A phenylalanine, set between a leucine and a valine on one strand of the target, marked the middle of this site. The target was an SH3b domain-containing protein from Pseudomonadota, possibly a single domain of it, and the design was a 63-residue minibinder. Every structure and outcome described here was computed, and none was measured.

Target sequence: MKRLLTLLLTAGLAGPALAIEYRTVDAATVLYDAPSQKGSKLFVIKRGTPVELVVVLEGWSKVRDADGSLAWIESKYLGKRRTLIVTTARGQIRQNADDSAPVSFEAEKNVSLDFVEVVPGGWVKVRHRDGQSGFVRINQIWGL

Starting binder: MKKNKENLTKEEREEREKLIDKAVEILMKKYEEYDKLYDKAFPIGPDFFVQKWSIEKEIEKLQ

That phenylalanine was the target's Phe43. In the starting model, a short binder strand ran alongside it, with backbone hydrogen bonds from Gln51, Trp53 and Ile55 to the target's Lys46, Val44 and Leu42, respectively. The binder's first helix covered the target's Val30 and Val44, and its long loop reached toward the target's Asn110 and Arg129. In each round, a script mutated the best design so far, called the parent.

The first round paired Leu27Phe with Tyr31Phe, and the binder was expected to bind far less tightly. Both helix residues had rested against the target's Val44, and Tyr31 also lay across the target's Ala28, Ile45 and Lys46. The variant could not be placed reliably and was dropped. Crowding at position 27 or the missing hydroxyl at 31 might have been responsible.

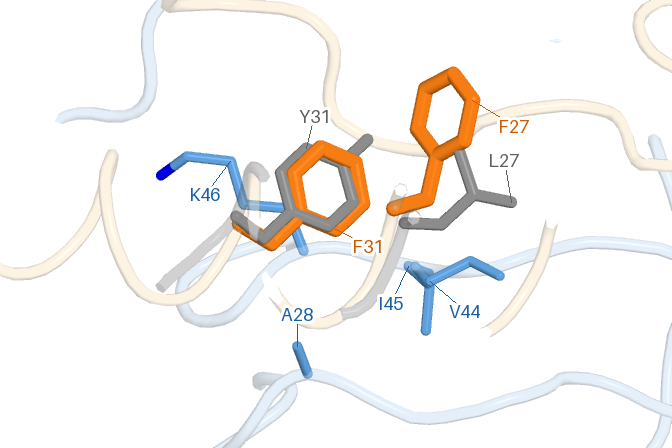
Tyr31Phe and Leu27Phe near the target's Ala28, Val44, Ile45 and Lys46, with old side chains gray, new ones orange and target residues blue. Dashes in these pictures mark polar contacts in a single prediction; some don't hold up in repeat predictions, and the text doesn't count them.

If Lys52Ile was made, the binder was predicted to bind worse. On the binder's strand, Lys52 had laid its hydrocarbon stem over the target's Phe43 and Ile45, while its amine formed a salt bridge with the target's Asp65 and a hydrogen bond with Ser69. Isoleucine offered only the hydrocarbon, which may explain why no dependable pose emerged. The lysine stayed.

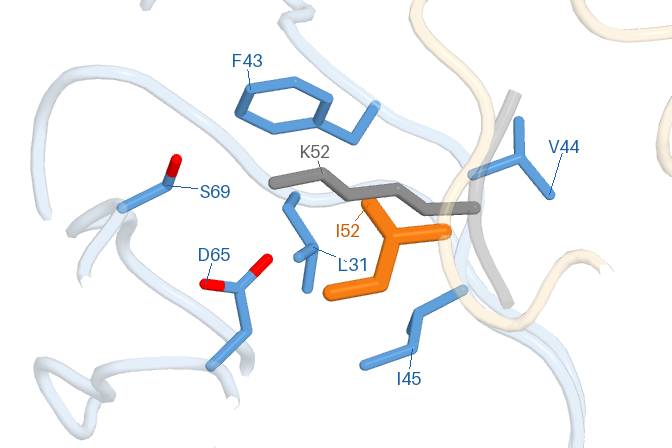
Lys52Ile among the target's Phe43, Ile45, Asp65 and Ser69.

The flag on Asp21Ala with Lys52Glu was a possible loss of predicted affinity. Alanine gave up the helix's salt bridge to the target's Lys41. Glu52 still lay against the target's Phe43 and Ile45 but brought a negative charge close to Asp65. Either the lost bridge or the repulsion could have hurt, and the pair was discarded.

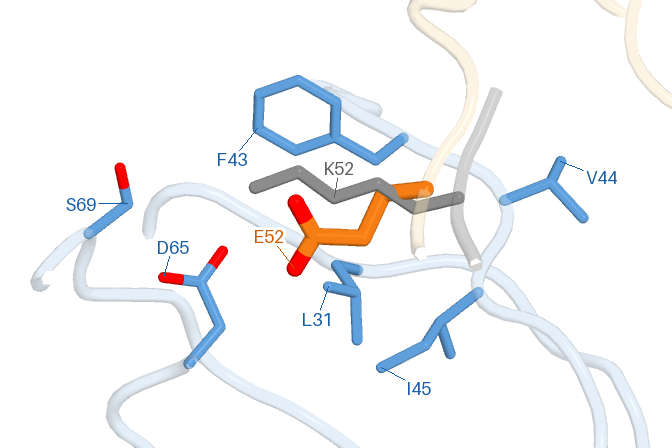
Lys52Glu with the target's Leu31, Phe43, Ile45 and Asp65.

For binding to the target, Phe48Met with Ile55Met was predicted to be inconsequential. The pose moved, and in the binder's loop position 48 traded a backbone hydrogen bond to the target's Lys46 for one to Ser112. Ile55, in the second helix, had touched the target from Lys41 through Val44, whereas methionine missed Phe43. Gains and losses may have cancelled, and the parent stood.

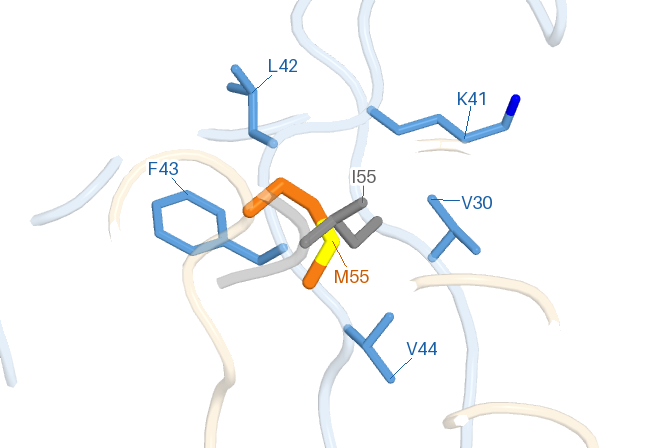
Ile55Met beside the target's Lys41, Leu42, Phe43 and Val44.

Judged against the parent, Ile55Glu conferred greatly diminished predicted binding. No trustworthy pose was found. Isoleucine had sheltered against the target's Leu42, Phe43 and Val44, where a carboxylate would probably have lost its water with little compensation. The mutation was rejected.

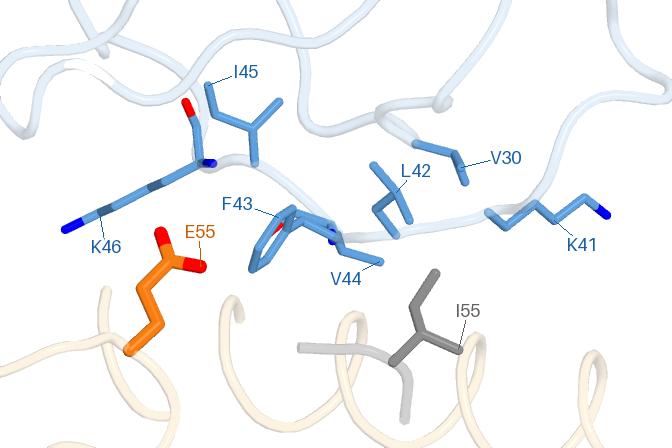
Ile55Glu, overlaid on the earlier design's pose, near the target's Lys41 through Val44.

Per the model, Lys3Ala, Phe48Val, Ser54Asn and Ile55Phe together probably impaired recognition of the target. The binder's Lys3 had made no lasting contact, and Phe48 had bonded through its backbone, but Ser54 and Ile55 had both met the target's Phe43. Extra bulk there was a plausible culprit, though four mutations and an uncertain pose left the cause open. None was kept.

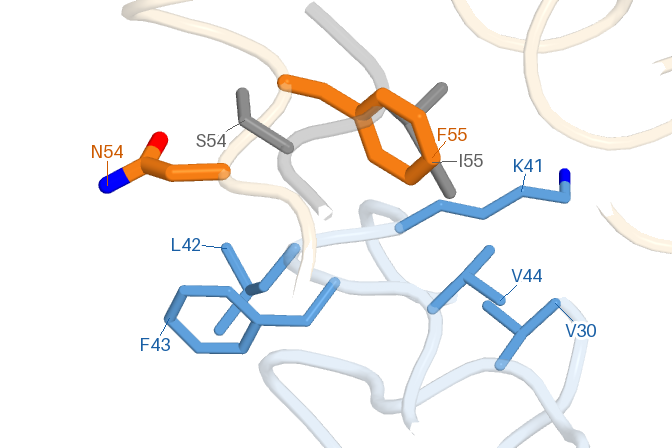
Ile55Phe and Ser54Asn beside the target's Leu42, Phe43 and Val44.

With Leu27Ser and Tyr38Ile, the binder was expected to bind much less tightly. Leu27 had covered the target's Val44, and the loop's Tyr38 had leaned on the target's Arg129. The variant had no reliable placement and was set aside. Both substitutions at position 27 had now fared badly, hinting that leucine's size and greasiness mattered, but neither was tested alone.

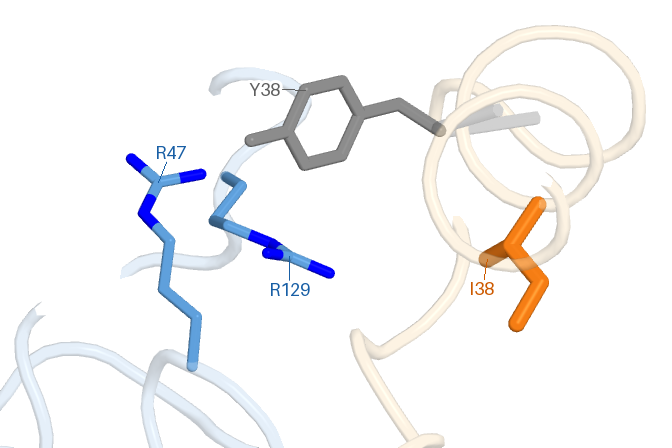
Tyr38Ile, superimposed on the earlier design's pose, near the target's Arg47 and Arg129.

If Phe49Asn and Gln51His were made, the binder was predicted to bind better. In the loop, Phe49 had lain against the target's Glu108, Asn110 and Val111, while Asn49 instead made a backbone hydrogen bond to Asn110. His51 kept the backbone pairing with the target's Lys46, still bonded to Asn110 and added a hydrogen bond to Asp65. This polar corner may have suited hydrogen-bonding groups better than a phenyl ring, though the credit could not be divided. The variant became the parent.

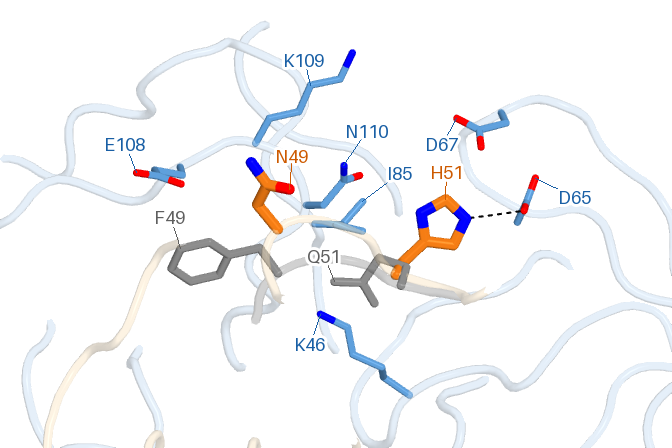
Gln51His and Phe49Asn with the target's Lys46, Asp65, Glu108 and Asn110.

The flag on Trp53Leu was a possible gain in predicted affinity. Both residues paired with the target's Val44 through the backbone, so the local contacts did not explain it. Elsewhere, the binder's Met28 regained touch with the target's Val44 and its Asn49 bonded to the target's Glu108, while His51 let go of the target's Asn110. A smaller side chain may have let the helix settle. Leu53 was carried forward.

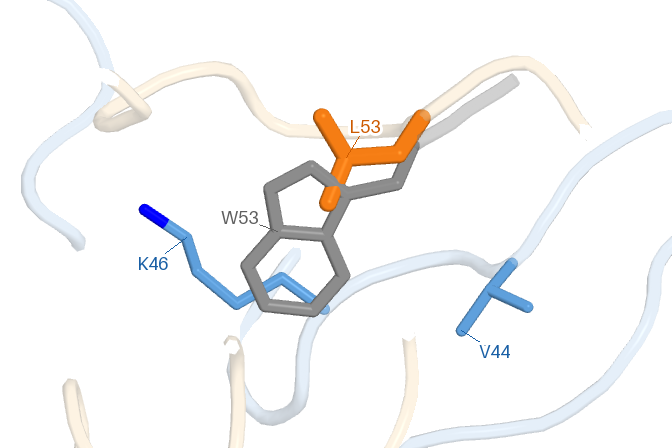
Trp53Leu alongside the target's Val44 and Lys46.

For binding to the target, Ala41Pro with Phe42Gln made no appreciable difference in the prediction. The loop's Ala41 had only grazed the target, whereas proline nestled against the target's Phe105, Ala107 and His128. Gln42 lost the phenylalanine's faint contacts, and the binder's Lys52 lost its bond to the target's Ser69. The added packing brought no net benefit, so the parent was retained.

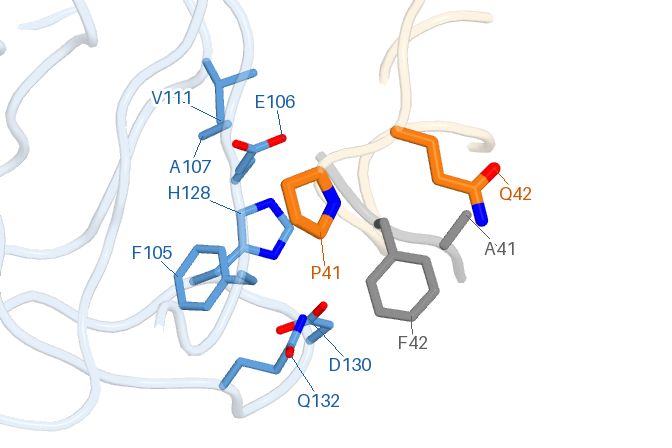
Ala41Pro and Phe42Gln, with the old binder overlaid on the new pose, near the target's Phe105, Ala107, His128 and Gln132.

Judged against the parent, Ile55Met on its own conferred diminished predicted binding. Methionine kept the backbone bond to the target's Leu42 but no longer reached Val44, and the binder's first helix lost contacts with the target's Lys41 and Thr29. A flexible, unbranched chain probably fitted less snugly, a cost that Phe48Met or the different parent may have masked earlier. Ile55 remained.

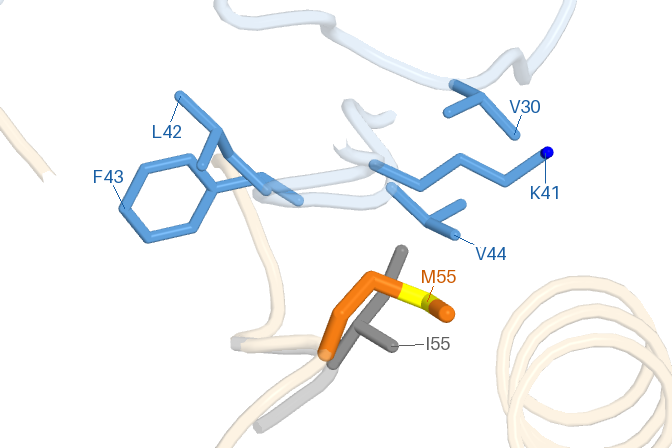
Ile55Met against the target's Lys41, Leu42, Phe43 and Val44.

Per the model, Phe42Gln alone probably left recognition of the target intact. This loop position brushed the target's Asp130 and Gln132 as phenylalanine, and Glu106 and Gln132 as glutamine. The ring seemed to contribute little, and the mutation was not adopted.

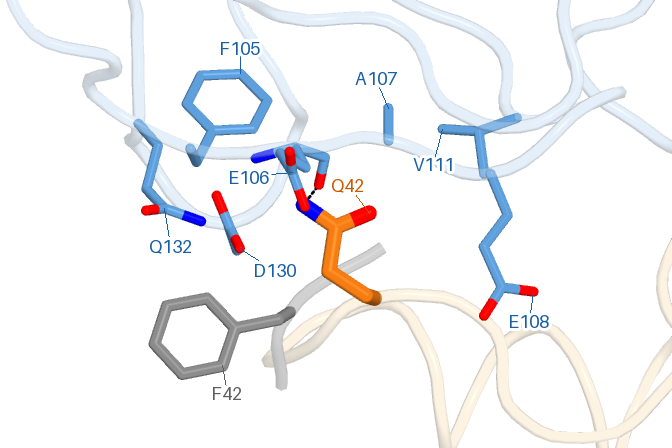
Phe42Gln near the target's Glu106, Asp130 and Gln132.

With Met28Ile, Tyr38Gly, Asp39Gly and Ala41Pro, the binder was expected to bind more tightly. Ile28 held on to the target's Val44 but not Ala28 or Thr29. The loop surrendered Tyr38's packing, by then against the target's His128, and Asp39's salt bridges to the target's Arg47 and Arg129. In return, Gly39 made a backbone hydrogen bond to the target's His128, while Pro41 sat against the target's Phe105, Ala107 and His128 and paired backbones with Glu108. Since proline had brought no gain earlier, the glycines may have let the loop fit more closely, but no mutation was isolated. All four entered the parent.

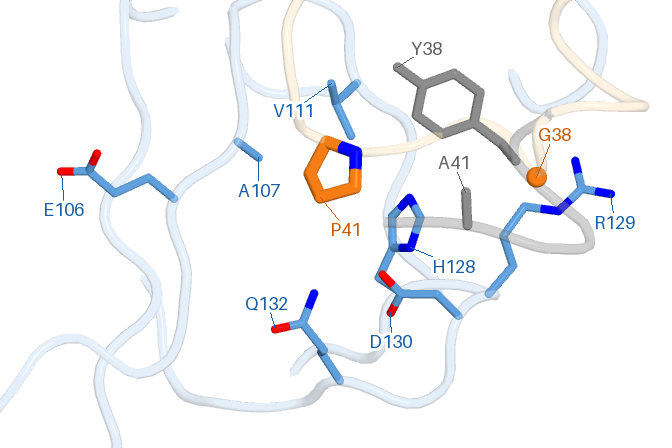
Ala41Pro and Tyr38Gly, with the old binder superimposed on the new pose, beside the target's Ala107, His128 and Arg129.

If Pro41Glu and Pro43Gln were made, the binder was predicted to bind about equally well. Glu41 lost the proline's packing and backbone bond and merely skimmed the target's Glu108, which Gln43 no longer held against either. The contacts did not explain why this cost so little. Both prolines stayed.

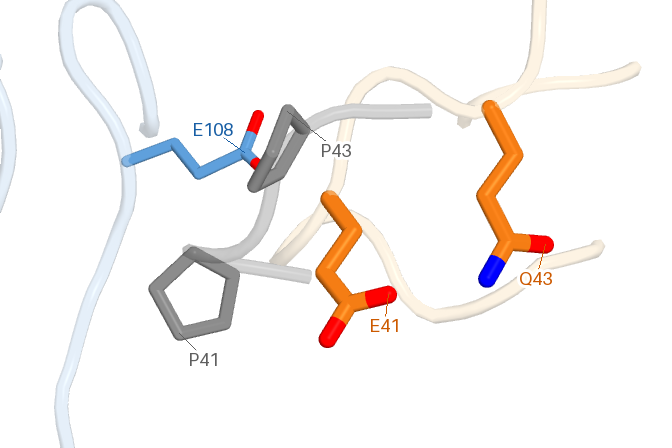
Pro41Glu and Pro43Gln near the target's Glu108, with the old binder overlaid on the new pose.

The flag on Ile20Tyr, Lys40Ser, Pro41Leu and Asn49Leu was probably no change in predicted affinity. Leu41 reproduced the proline's contacts, and Leu49 kept the backbone bond to the target's Asn110 while adding contact with Glu108. Tyr20 had a looser hold than isoleucine on the target's Lys41, and position 40 remained peripheral. Backbone bonds can survive a change of side chain, which may account for the tolerance. The parent was unchanged.

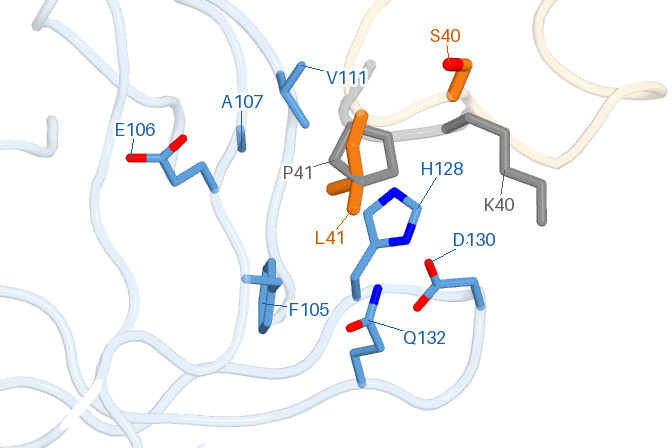
Pro41Leu and Lys40Ser near the target's Phe105, Ala107, Val111 and His128.

For binding to the target, Val50Lys was computed to be inconsequential. Either residue at this loop position made only glancing contact with the target's Lys46 and Asn110, so the new charge presumably stayed in water. Valine was retained.

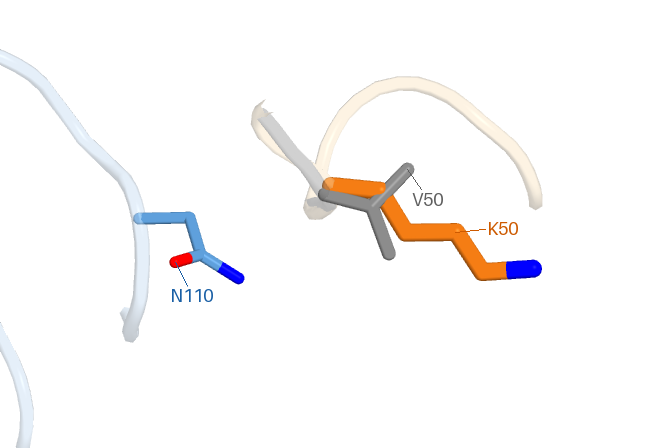
Val50Lys near the target's Asn110.

Judged against the parent, Ile55Thr conferred sharply diminished predicted binding. Threonine kept neither the packing along the target's Lys41 through Val44 nor the backbone bond to Leu42. The binder shifted, and its Ile28 and Gly39 lost their holds on the target's Val44 and His128, respectively. A smaller, hydroxyl-bearing side chain apparently could not anchor this end of the interface, and it was rejected.

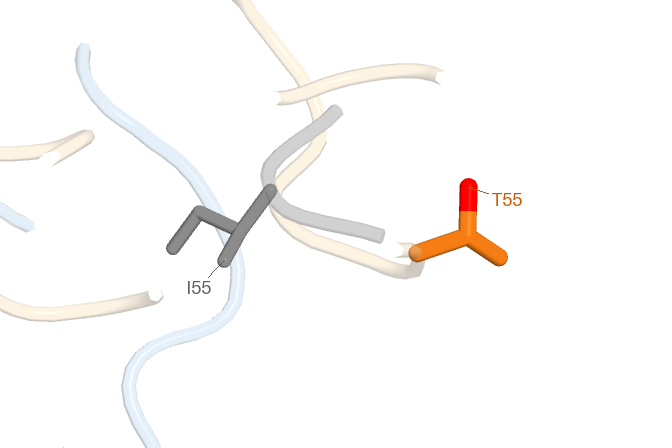
Ile55Thr, with the old binder overlaid on the new pose and no target residue near enough to draw.

Per the model, Pro43Ser probably left recognition of the target undisturbed. The loop's proline had rested against the target's Glu108, which serine only brushed. As with glutamine earlier, that contact seemed dispensable, and the parent stood.

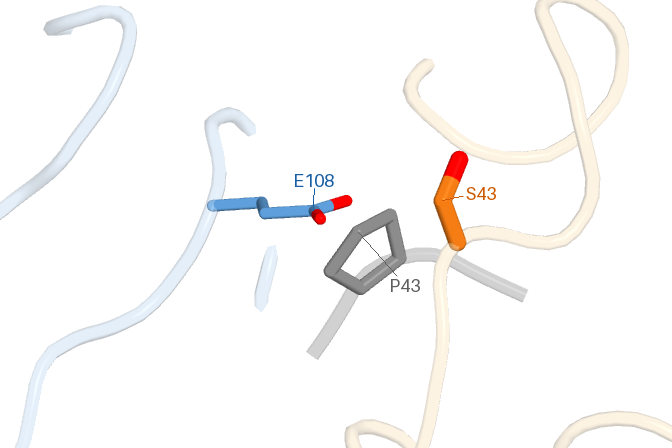
Pro43Ser beside the target's Glu108.

With Ile20Ala, Tyr31Met, Gly39Val and Ile55Val, the binder was expected to bind about as tightly. Ala20 lost touch with the target's Lys41, Met31 kept only the target's Ala28 and Lys46, and Val39 gave up the backbone bond to the target's His128. Val55 preserved the bond to the target's Leu42 and the packing short of Val44, while the binder's Val24 moved against the target's Lys41 and Val44, perhaps compensating. Valine resembles threonine in shape, so its tolerance here suggested that position 55 needed to be nonpolar. These mutations were not taken up.

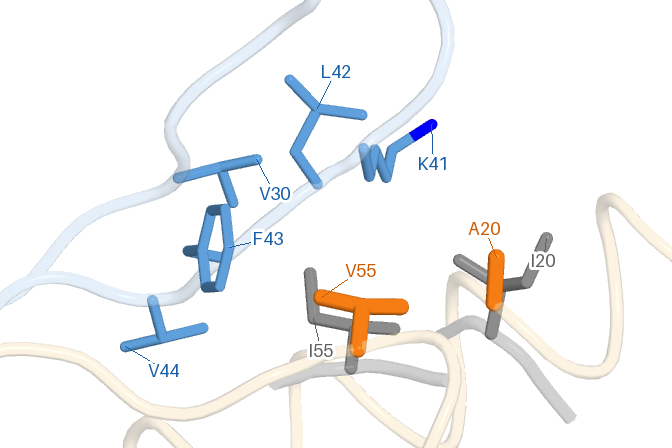
Ile55Val and Ile20Ala near the target's Val30 and Lys41 through Val44.

The best design was therefore the one from round 13, carrying Met28Ile, Tyr38Gly, Asp39Gly, Ala41Pro, Phe49Asn, Gln51His and Trp53Leu. Its interface was modelled with confidence, and it was predicted to bind far better than the start.

Final binder: MKKNKENLTKEEREEREKLIDKAVEILIKKYEEYDKLGGKPFPIGPDFNVHKLSIEKEIEKLQ

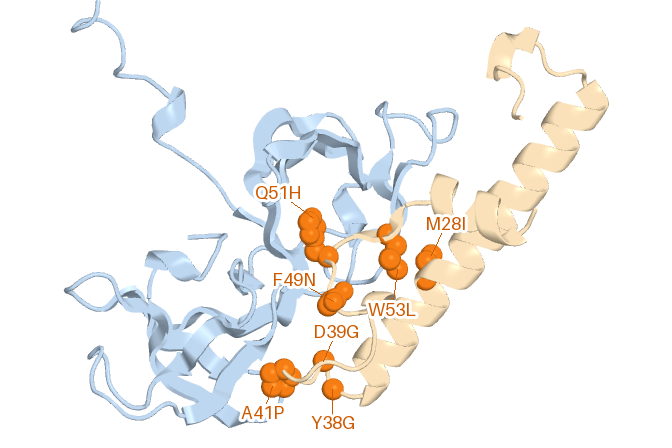
The whole final complex, with the target pale blue, the binder pale orange and side chains that differ from the start as orange spheres.

Overall, the predictions favored a binder whose positions 51, 53 and 55 paired backbones with the target's Lys46, Val44 and Leu42. The clearest side-chain preference was for a branched, nonpolar residue at 55, with isoleucine best supported and valine tolerated in combination. Position 52 favored lysine, spanning the target's Phe43 and Ile45 to reach Asp65. Leucine outdid tryptophan at 53, and histidine at 51, adopted together with Asn49, bonded to the target's Asp65 and Asn110.

In the binder's helix, the favored design covered the target's Val44 with Leu27, Ile28 and Tyr31, and set Asp21 and Asp35 opposite the target's Lys41 and Arg129. Its loop used backbone bonds to the target's Glu108, Asn110 and His128, and tolerated substitutions at binder positions 40 to 43, 49 and 50. The predictions argued against glutamate, threonine or methionine at 55 and against removing the positive charge at 52. With less certainty, they also discouraged placing a ring at 55 or replacing Leu27 with a bulkier or polar residue.